# Designing a minibinder for RsfS

The target is the bacterial ribosomal silencing factor RsfS.

Target sequence: MVLERPSAALVATAARACREKKAEDLVALDVRGLTSLAEVFLLCSGGSARQVKAIADEVAQRMKAAGFRLLGAEGVREAVWVLLDYGDLVVHIFERETRAFYDLERLWGEAPRLALEGETPTAA

Starting binder sequence: SAEERMRERVERYAEEIVDEMERRLEENPDSPENRIVARARATILLLTLGGYYSPEVRERLLRFLRRR

Backbone model:
């Protein structure tokens, strides 16, 4: 039982949901110390508005099933940049071109990247 | 200082992005879809920039929300 971050359960649940809908370029940024808005930004991409919405819906469904409350959502109708706010975690779901343009990773370039369970198995 | 560097980074980032958002709207000023998208993006940027933005950047972002 090792808890590295208060947001770990939020991130694991959201990341699994993103992968279930084949989200691309899934990245978790540890933004503690860089902003007070959240502890983690989880970023991913979809290839179309339809896929972006499917990812957003799956994240919302899985997070609700796990007992995590959605505090706010933006951009779901347009599905080119969706924000789902869970407090300690903010999920950013982008259409590919929109992600490249806004490049939040450049803005938060000093944020450490968190290892995601599907990306880096923890069975060590 | 790390906070001074972050404010400088946010200001540069925000200026680049807001300039482009404004340019895209000027190219198609009567597009309802473009206005809706710009409004959503401005909202998201205000939420993600962590209060580091200058009063000028903040006002430019808020203008996207006050459309109409």
């Amino acid at each position: 039982m090792v808890l590295e971050r208060p947001s770990a359960a939020l991130v694991a649940t959201a990341a699994r949901a993103c992968r279930e809908k084949k989200a691309e370029d899934l990245v978790a940024l540890d933004v503690r110390g860089l902003t007070s808005l959240a502890e983690v930004f989880l970023l991913c991409s979809g290839g179309s508005a339809r896929q972006v919405k499917a990812i957003a819906d799956e994240v919302a469904q899985r997070m609700k099933a796990a007992g995590f409350r959605l505090l706010g959502a933006e951009g779901v109708r347009e599905a080119v940049w969706v924000l789902l706010d869970y407090g300690d975690l903010v999920v950013h779901i982008f259409e590919r071109e929109t992600r490249a343009f806004y490049d939040l990773e450049r803005l938060w370039g000093e944020a450490p990247r968190l290892a995601l369970e599907g990306e880096t198995p923890t069975a060590a | 200082s790390a906070e001074e560097r972050m404010r400088e980074r946010v200001e540069r980032y925000a200026e680049e992005i807001v300039d482009e958002m404004e340019r895209r709207l000027e190219e198609n000023p009567d597009s309802p879809e473009n206005r809706i998208v710009a409004r959503a993006r401005a909202t998201i940027l205000l939420l993600t920039l962590g209060g580091y933005y200058s009063p000028e950047v903040r006002e430019r972002l808020l203008r996207f929300l006050r459309r109409r």

Every structure and binding effect described here is predicted by computation, not measured.

## Leu45Val

Problem: The model cannot place the starting binder reliably, so Leu45, in its second helix, has no known partner. What does valine do there?

Solution: Predicted affinity falls, and the starting sequence remains the parent. The mutant's placement is also uncertain, leaving no contacts to explain the drop.

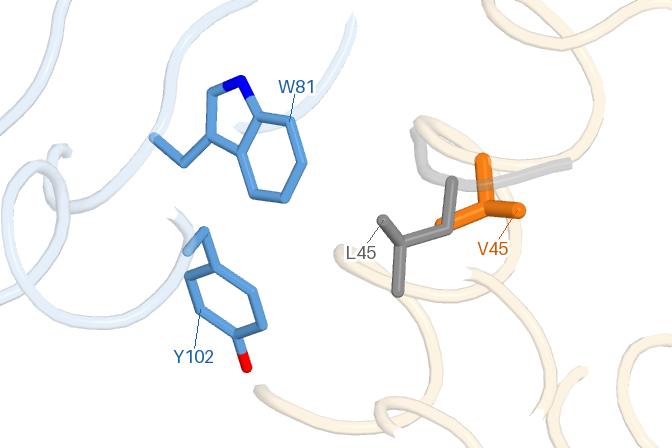
Leu45Val near target Trp81 and Tyr102, with the old side chain gray, the new one orange and target residues blue. Here and below, any dashes link polar atoms that lie close in one sampled model; a bond that most other predictions lack is treated as absent in the text.

## Arg9Asn/Tyr13Trp/Glu16Gln/Ile17Gln

Problem: These four residues of the binder's first helix have no established contacts. How does replacing them together affect binding?

Solution: The mutant is less likely to bind, by the model, and is dropped. It still has no dependable position on the target, so the cause is unclear.

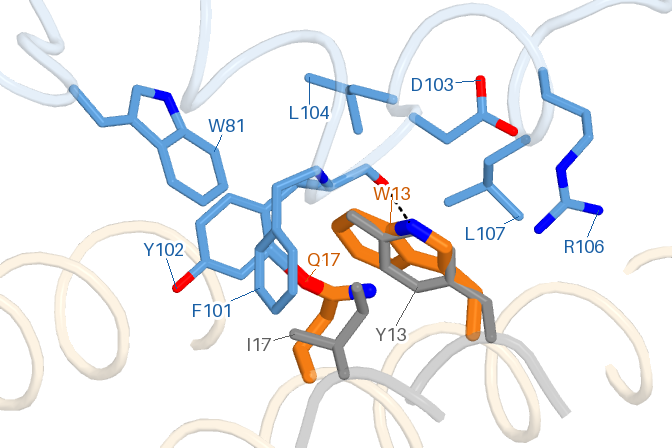
Tyr13Trp and Ile17Gln near target Phe101, Tyr102, Arg106 and Leu107.

## Arg41Gln

Problem: Binder Arg41, in the second helix, likewise has no defined partner. What happens with a shorter, neutral glutamine?

Solution: Predicted affinity rises sharply, and this mutant becomes the parent sequence. The binder now settles into place, with Gln41 lying against target Trp81 and Tyr102 and hydrogen bonding to Tyr102. Glutamine probably suits this aromatic patch because it offers a polar tip without bringing a charge into it.

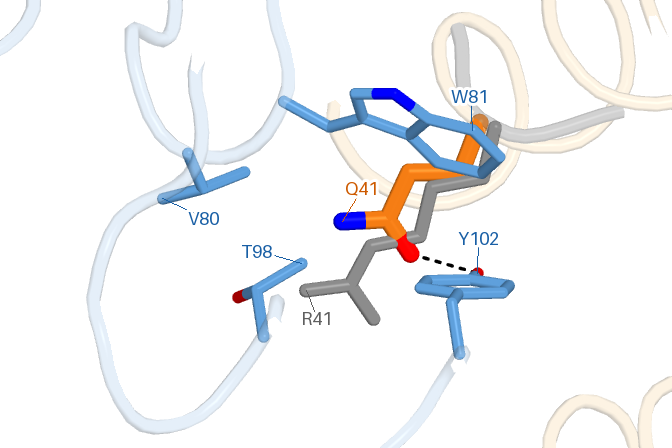
Arg41Gln with target Val80, Trp81, Thr98 and Tyr102.

## Ala2Arg/Val37Ile/Thr43Arg/Leu65Val

Problem: In the binder's second helix, Val37 touches target Glu78 and Thr43 touches target Glu74. Ala2 and Leu65, in the first and third helices, make no lasting contact. What do these four swaps do?

Solution: Together they are predicted to improve binding, and all four enter the parent sequence. Ile37 still meets Glu78, Arg43 adds a salt bridge to Glu74, and Arg2 and Val65 stay off the interface. The charge pair is a plausible cause, though no swap is tested alone.

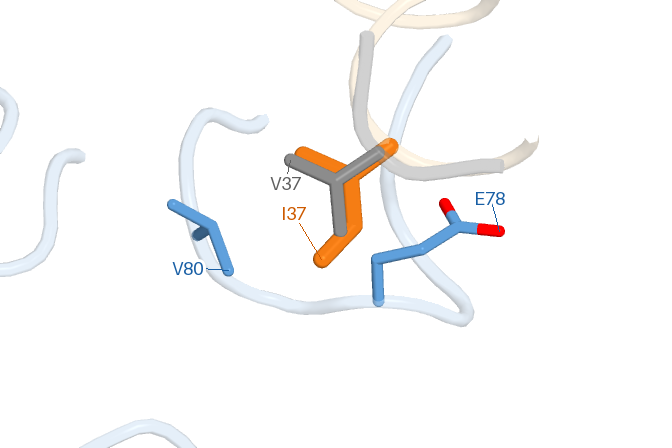
Val37Ile with target Glu78 and Val80.

## Asp30Glu/Ser31Asp/Gln41Arg/Arg43Asp

Problem: Binder loop residues Asp30 and Ser31 have no regular partners. Gln41 contacts target Trp81 and Tyr102, and Arg43 pairs with target Glu74. How does this rearrangement of charges fare?

Solution: By the model, the mutant is far less likely to bind, so it is discarded. Arg41 hydrogen bonds to target Thr98 and still touches Tyr102, but loses Trp81 and the Tyr102 hydrogen bond. Asp43 puts a negative charge beside Glu74, and binder Arg9 loses its bond to the target Arg106 backbone. Both interface swaps probably contribute, while the loop residues remain uninvolved.

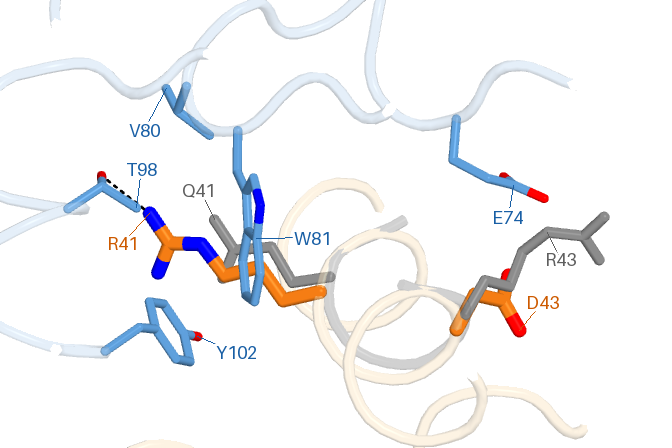
Gln41Arg and Arg43Asp with target Glu74, Trp81, Thr98 and Tyr102.

## Ile17Leu

Problem: Ile17, in the binder's first helix, rests against target Phe101 and Tyr102. Can its isomer leucine take its place?

Solution: The swap is predicted to impair binding, and Ile17 stays. Leucine reaches the same two rings, and binder Met21, Ile37 and Leu47 even gain contacts with target Phe101, Val80 and Glu74, respectively. The contacts do not explain the loss.

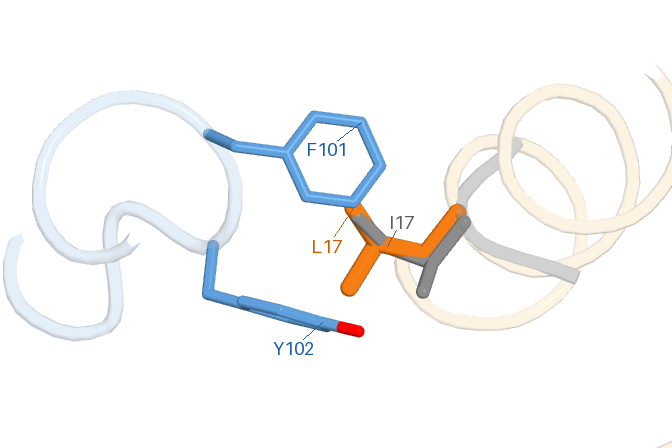
Ile17Leu with target Phe101 and Tyr102.

## Leu47Ile

Problem: Leu47, late in the binder's second helix, only grazes target Leu37 and Glu74. What does moving its branch point do?

Solution: The mutant is more likely to bind, by the model, and becomes the parent sequence. Ile47 sits against Leu83 on a target strand. Branching closer to the backbone may give a better fit to this hydrophobic side chain.

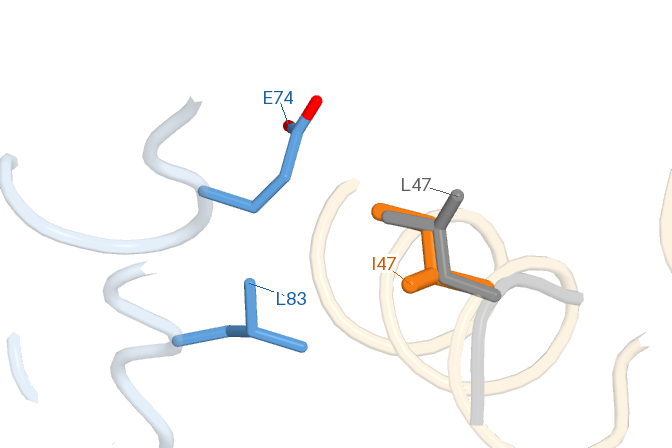
Leu47Ile with target Glu74 and Leu83.

## Arg9Val/Ile44Val/Leu45Gln/Thr48Val

Problem: Binder Arg9 hydrogen bonds to the backbone of target Arg106 and Leu107. In the second helix, Ile44 contacts target Glu74, Trp81 and Leu83, Leu45 contacts Trp81 and Tyr102, and Thr48 contacts His92. What follows from replacing all four?

Solution: Predicted affinity falls steeply, and the parent sequence is kept. Val9 cannot make arginine's hydrogen bonds, Val44 loses Glu74, and Val48 trades His92 for target Leu37, Phe41 and Trp108. Gln45 keeps both rings and adds a hydrogen bond to Tyr102, but binder Gln41 loses Trp81. The missing bonds and reshuffled packing may share the blame.

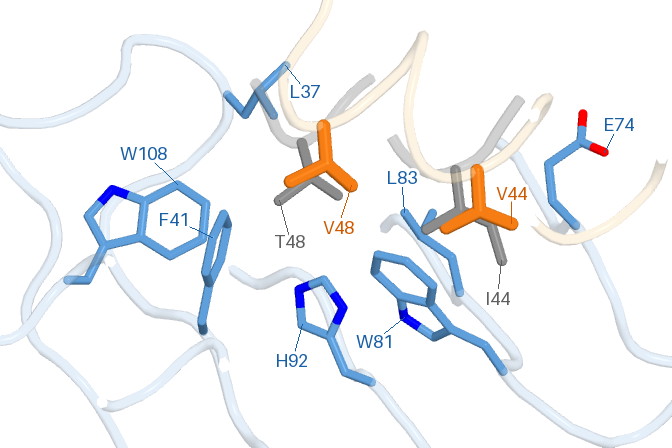
Thr48Val and Ile44Val with target Leu37, Phe41, Trp81, Leu83, His92 and Trp108.

## Tyr13His/Arg43Glu/Leu45Met/Tyr52Phe

Problem: Binder Tyr13 touches target Tyr102 and Leu107, and loop residue Tyr52 touches target Leu34 and Trp108. They hydrogen bond to the backbones of Tyr102 and Leu34, respectively. Binder Arg43 pairs with Glu74, and Leu45 meets Trp81 and Tyr102. How does this mutant compare?

Solution: It is predicted to impair binding severely and is set aside. Glu43 replaces the salt bridge with like charges, a likely penalty. His13 keeps its backbone bond and adds one to target Arg106, but stops packing against Tyr102. Met45 keeps its partners, while Phe52 loses its hydrogen bond. New contacts elsewhere, including a salt bridge from binder Arg2 to target Glu110, evidently do not compensate.

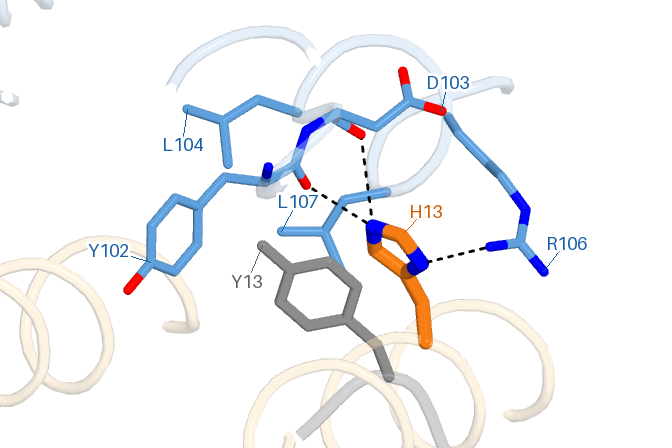
Tyr13His with target Tyr102, Arg106 and Leu107.

## Arg24Glu

Problem: Arg24, in the binder's first helix, leans on target Phe101. What does reversing its charge do?

Solution: The model makes this mutant less likely to bind, so Arg24 stays. Glu24 has no sustained contact, although binder Met6 gains one with target Leu34. In this setting, arginine's long, positive side chain may cover the aromatic ring better.

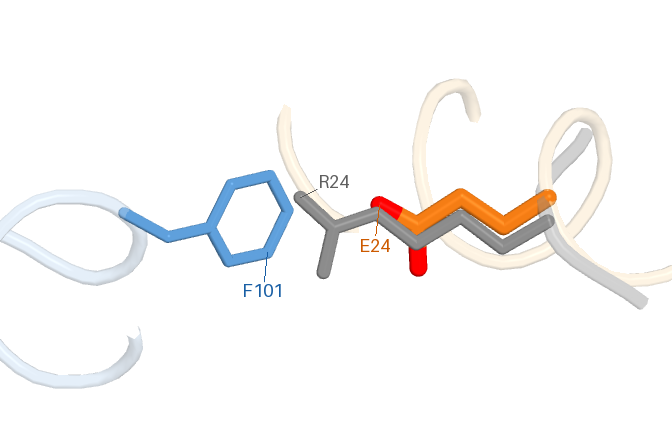
Arg24Glu with target Phe101.

## Tyr52Phe

Problem: Binder Tyr52 lies against target Leu34 and Trp108 and hydrogen bonds to the Leu34 backbone. What is the effect of removing only its hydroxyl?

Solution: Predicted affinity is essentially unchanged, and the parent sequence stands. Phe52 loses the bond and merely brushes target Leu34 and Thr35. The tyrosine's contacts with this target loop therefore seem to contribute little.

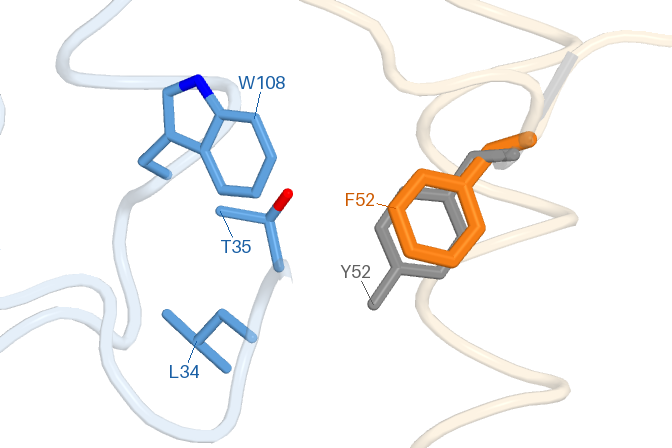
Tyr52Phe with target Leu34, Thr35 and Trp108.

## Tyr13His/Glu16Asn/Glu20Pro/Gln41Lys

Problem: Binder Tyr13 and Gln41 both hydrogen bond to target Tyr102, Glu16 skims target Arg106, and Glu20 touches target Phe101. What happens when all four change?

Solution: The mutant is far less likely to bind, by the model, and is rejected. It can no longer be placed reliably. Proline may disrupt the first helix, and lysine returns a positive charge to position 41, but their effects cannot be separated from the others.

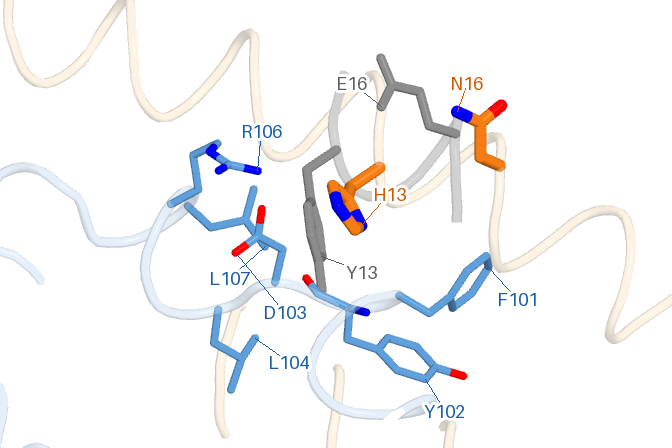
Tyr13His and Glu16Asn near target Phe101, Tyr102, Arg106 and Leu107.

## Val10Ala/Gln41Ile/Tyr52Phe/Tyr53Leu

Problem: Binder Val10 lightly touches target Leu107, Gln41 engages Trp81 and Tyr102, and Tyr52 engages Leu34 and Trp108. Tyr53 has no regular partner. How do four nonpolar replacements fare?

Solution: Predicted affinity falls a long way, and none is kept. Ile41 touches both rings but cannot hydrogen bond, and binder Arg24, Leu45 and Ile47 lose target Phe101, Tyr102 and Leu83, respectively. Contacts at positions 10 and 53 change little, and Tyr52Phe alone is about neutral, so suspicion falls mainly on the loss of glutamine.

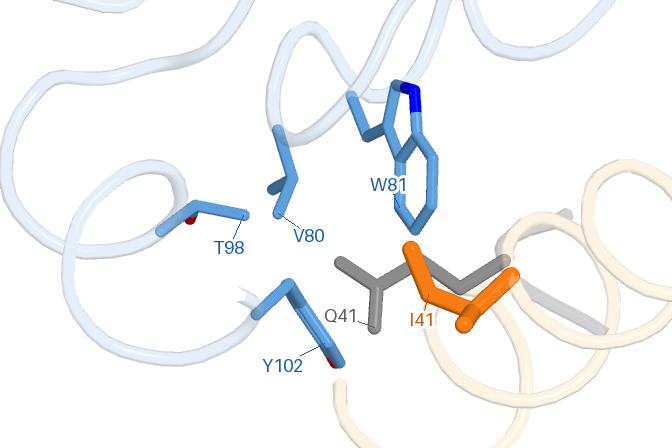
Gln41Ile with target Val80, Trp81, Thr98 and Tyr102.

## Val10Phe/Glu20Asp/Met21Leu/Gly50Ser

Problem: Binder Glu20 contacts target Phe101, while Val10, Met21 and Gly50 only graze target Leu107, Tyr102 and Leu37, respectively. What does this combination do?

Solution: The mutant is about as likely to bind as the parent sequence, by the model, and is not adopted. Phe10 reaches target Leu107 and Trp108, and the other three swaps keep their contacts. Binder Met6 gains target Leu34 and Glu110, but Arg24 loses Phe101. Gains and losses may cancel.

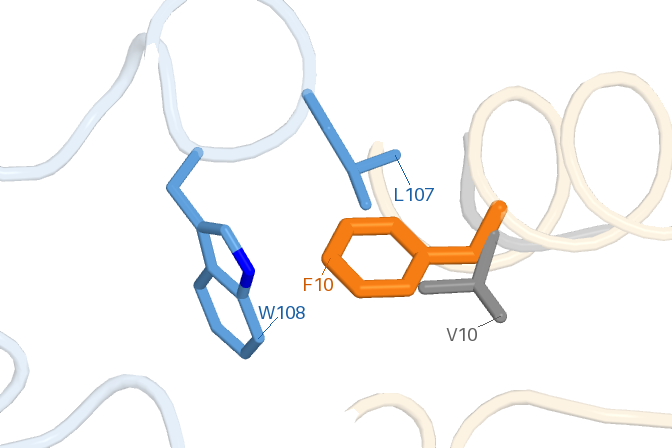
Val10Phe with target Leu107 and Trp108.

## Glu20Asp

Problem: Glu20, in the binder's first helix, lies against target Phe101. What does shortening it by one carbon do by itself?

Solution: This swap is predicted to impair binding, so Glu20 stays. Asp20 still touches Phe101, and the contacts offer no explanation. Aspartate's weaker preference for helices could matter, a cost the accompanying swaps may offset in the previous mutant.

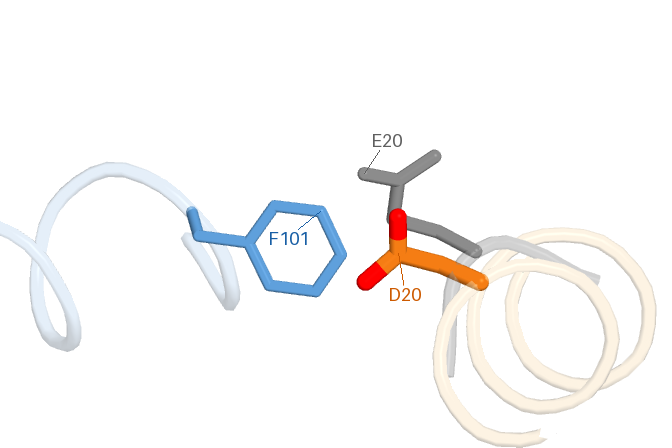
Glu20Asp with target Phe101.

## Glu20Arg/Arg24Glu/Ile36Glu/Tyr52Phe

Problem: Binder Glu20 and Arg24 both touch target Phe101, Ile36 touches Glu78, and Tyr52 bonds to the Leu34 backbone. What happens when the first two exchange residues and the other two change?

Solution: Predicted affinity holds roughly steady, and the parent sequence is retained. Arg20 touches Phe101 and hydrogen bonds to its backbone, and Glu24 and binder Met21 also reach it. However, Glu36 sits near the like-charged Glu78, Phe52 loses its bond, and binder Ile47 loses target Leu83. Arg20 may make up for Arg24Glu, which lowers predicted affinity alone.

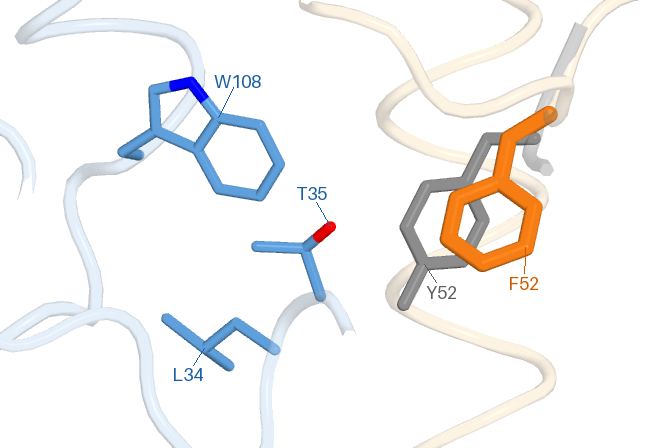
Tyr52Phe with target Leu34, Thr35 and Trp108.

## Arg39Lys

Problem: Arg39, in the binder's second helix, makes no lasting contact with the target. Does lysine make a difference?

Solution: No real change in binding is predicted, and Arg39 stays. Lys39 also has no partner and carries the same charge, which probably explains the result.

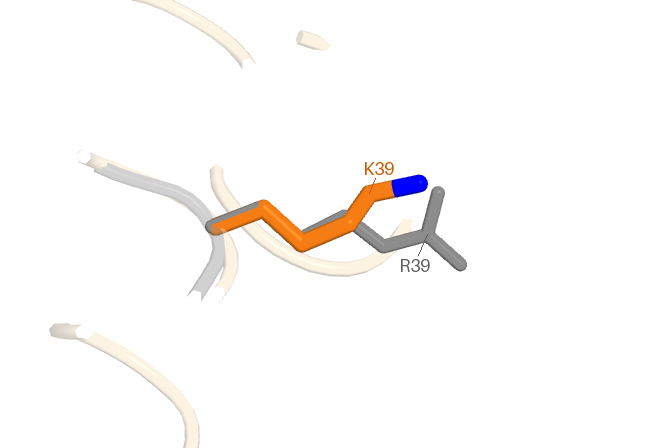
Arg39Lys, with no target residue close enough to draw.

## Ile17Leu/Ile37Val/Gln41Met/Ile47Met

Problem: Binder Ile17 contacts target Phe101 and Tyr102, Ile37 contacts Glu78, Gln41 contacts Trp81 and Tyr102, and Ile47 contacts Leu83. How does this set of hydrophobic replacements compare?

Solution: Predicted affinity falls heavily, and the mutant is dropped. Met41 keeps only Trp81, Leu17 loses Phe101, Met47 leaves Leu83, and Val37 shifts to target Val80 and Tyr102. Binder Tyr13 and Leu45 also stop packing against Tyr102. Losing the glutamine's hydrogen bond may let the interface slip, and Ile17Leu is unfavorable even alone.

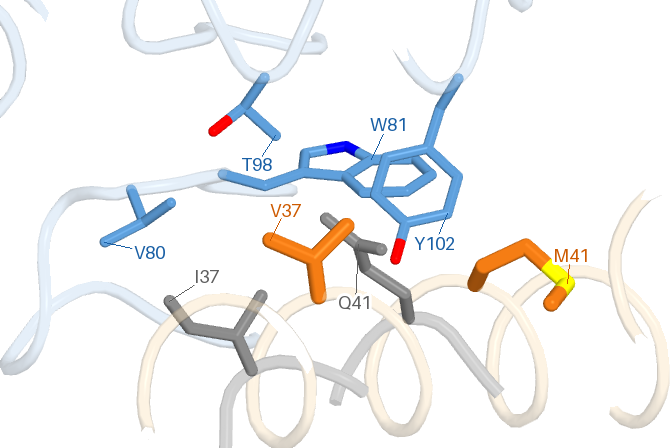
Gln41Met and Ile37Val with target Val80, Trp81, Thr98 and Tyr102, the old binder laid onto the new pose.

## The final design

The best design carries Ala2Arg/Val37Ile/Arg41Gln/Thr43Arg/Leu47Ile/Leu65Val. It is far more likely to bind than the starting sequence, by the model, and its interface is predicted with confidence.

Final binder sequence: SREERMRERVERYAEEIVDEMERRLEENPDSPENRIIARAQARILLITLGGYYSPEVRERLLRFVRRR

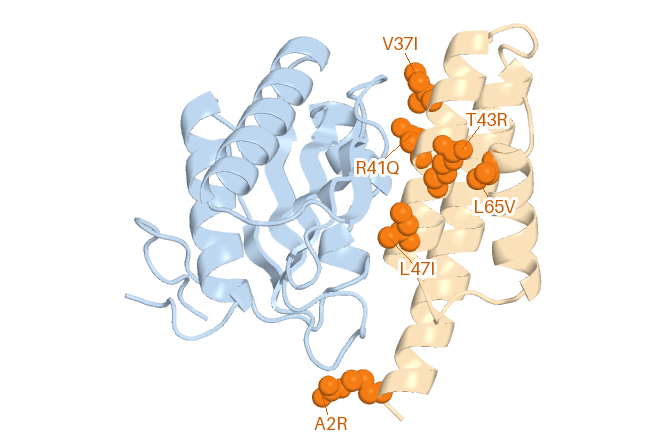
The final complex, with the target pale blue, the binder pale orange and side chains that differ from the start as orange spheres.

## What RsfS wants from a binder

The predictions favor two binder helices gathered around target Trp81, Phe101 and Tyr102. The clearest preference is for glutamine at binder position 41, neutral and able to hydrogen bond to Tyr102. Along the same helix, they favor hydrophobic Ile44, Leu45 and Ile47 over target Trp81, Tyr102 and Leu83, and a positive Arg43 facing Glu74, though only position 47 improves in isolation. Binder Ile36 and Ile37 cover target Glu78, and Thr48 meets His92.

In the first helix, the predictions favor Ile17, Glu20 and Arg24 against target Phe101. Binder Arg9 and Tyr13 supply hydrogen bonds to the target backbone, and every mutant replacing either fares worse, always alongside other swaps. Binder positions 39 and 52 tolerate conservative changes.

The predictions argue against a positive or purely hydrophobic residue at 41, an acid at 43 and proline in the first helix, though much of that evidence comes from combined swaps. Even Ile17Leu and Glu20Asp lower predicted affinity on their own, so keeping the same partners does not guarantee an equally good fit.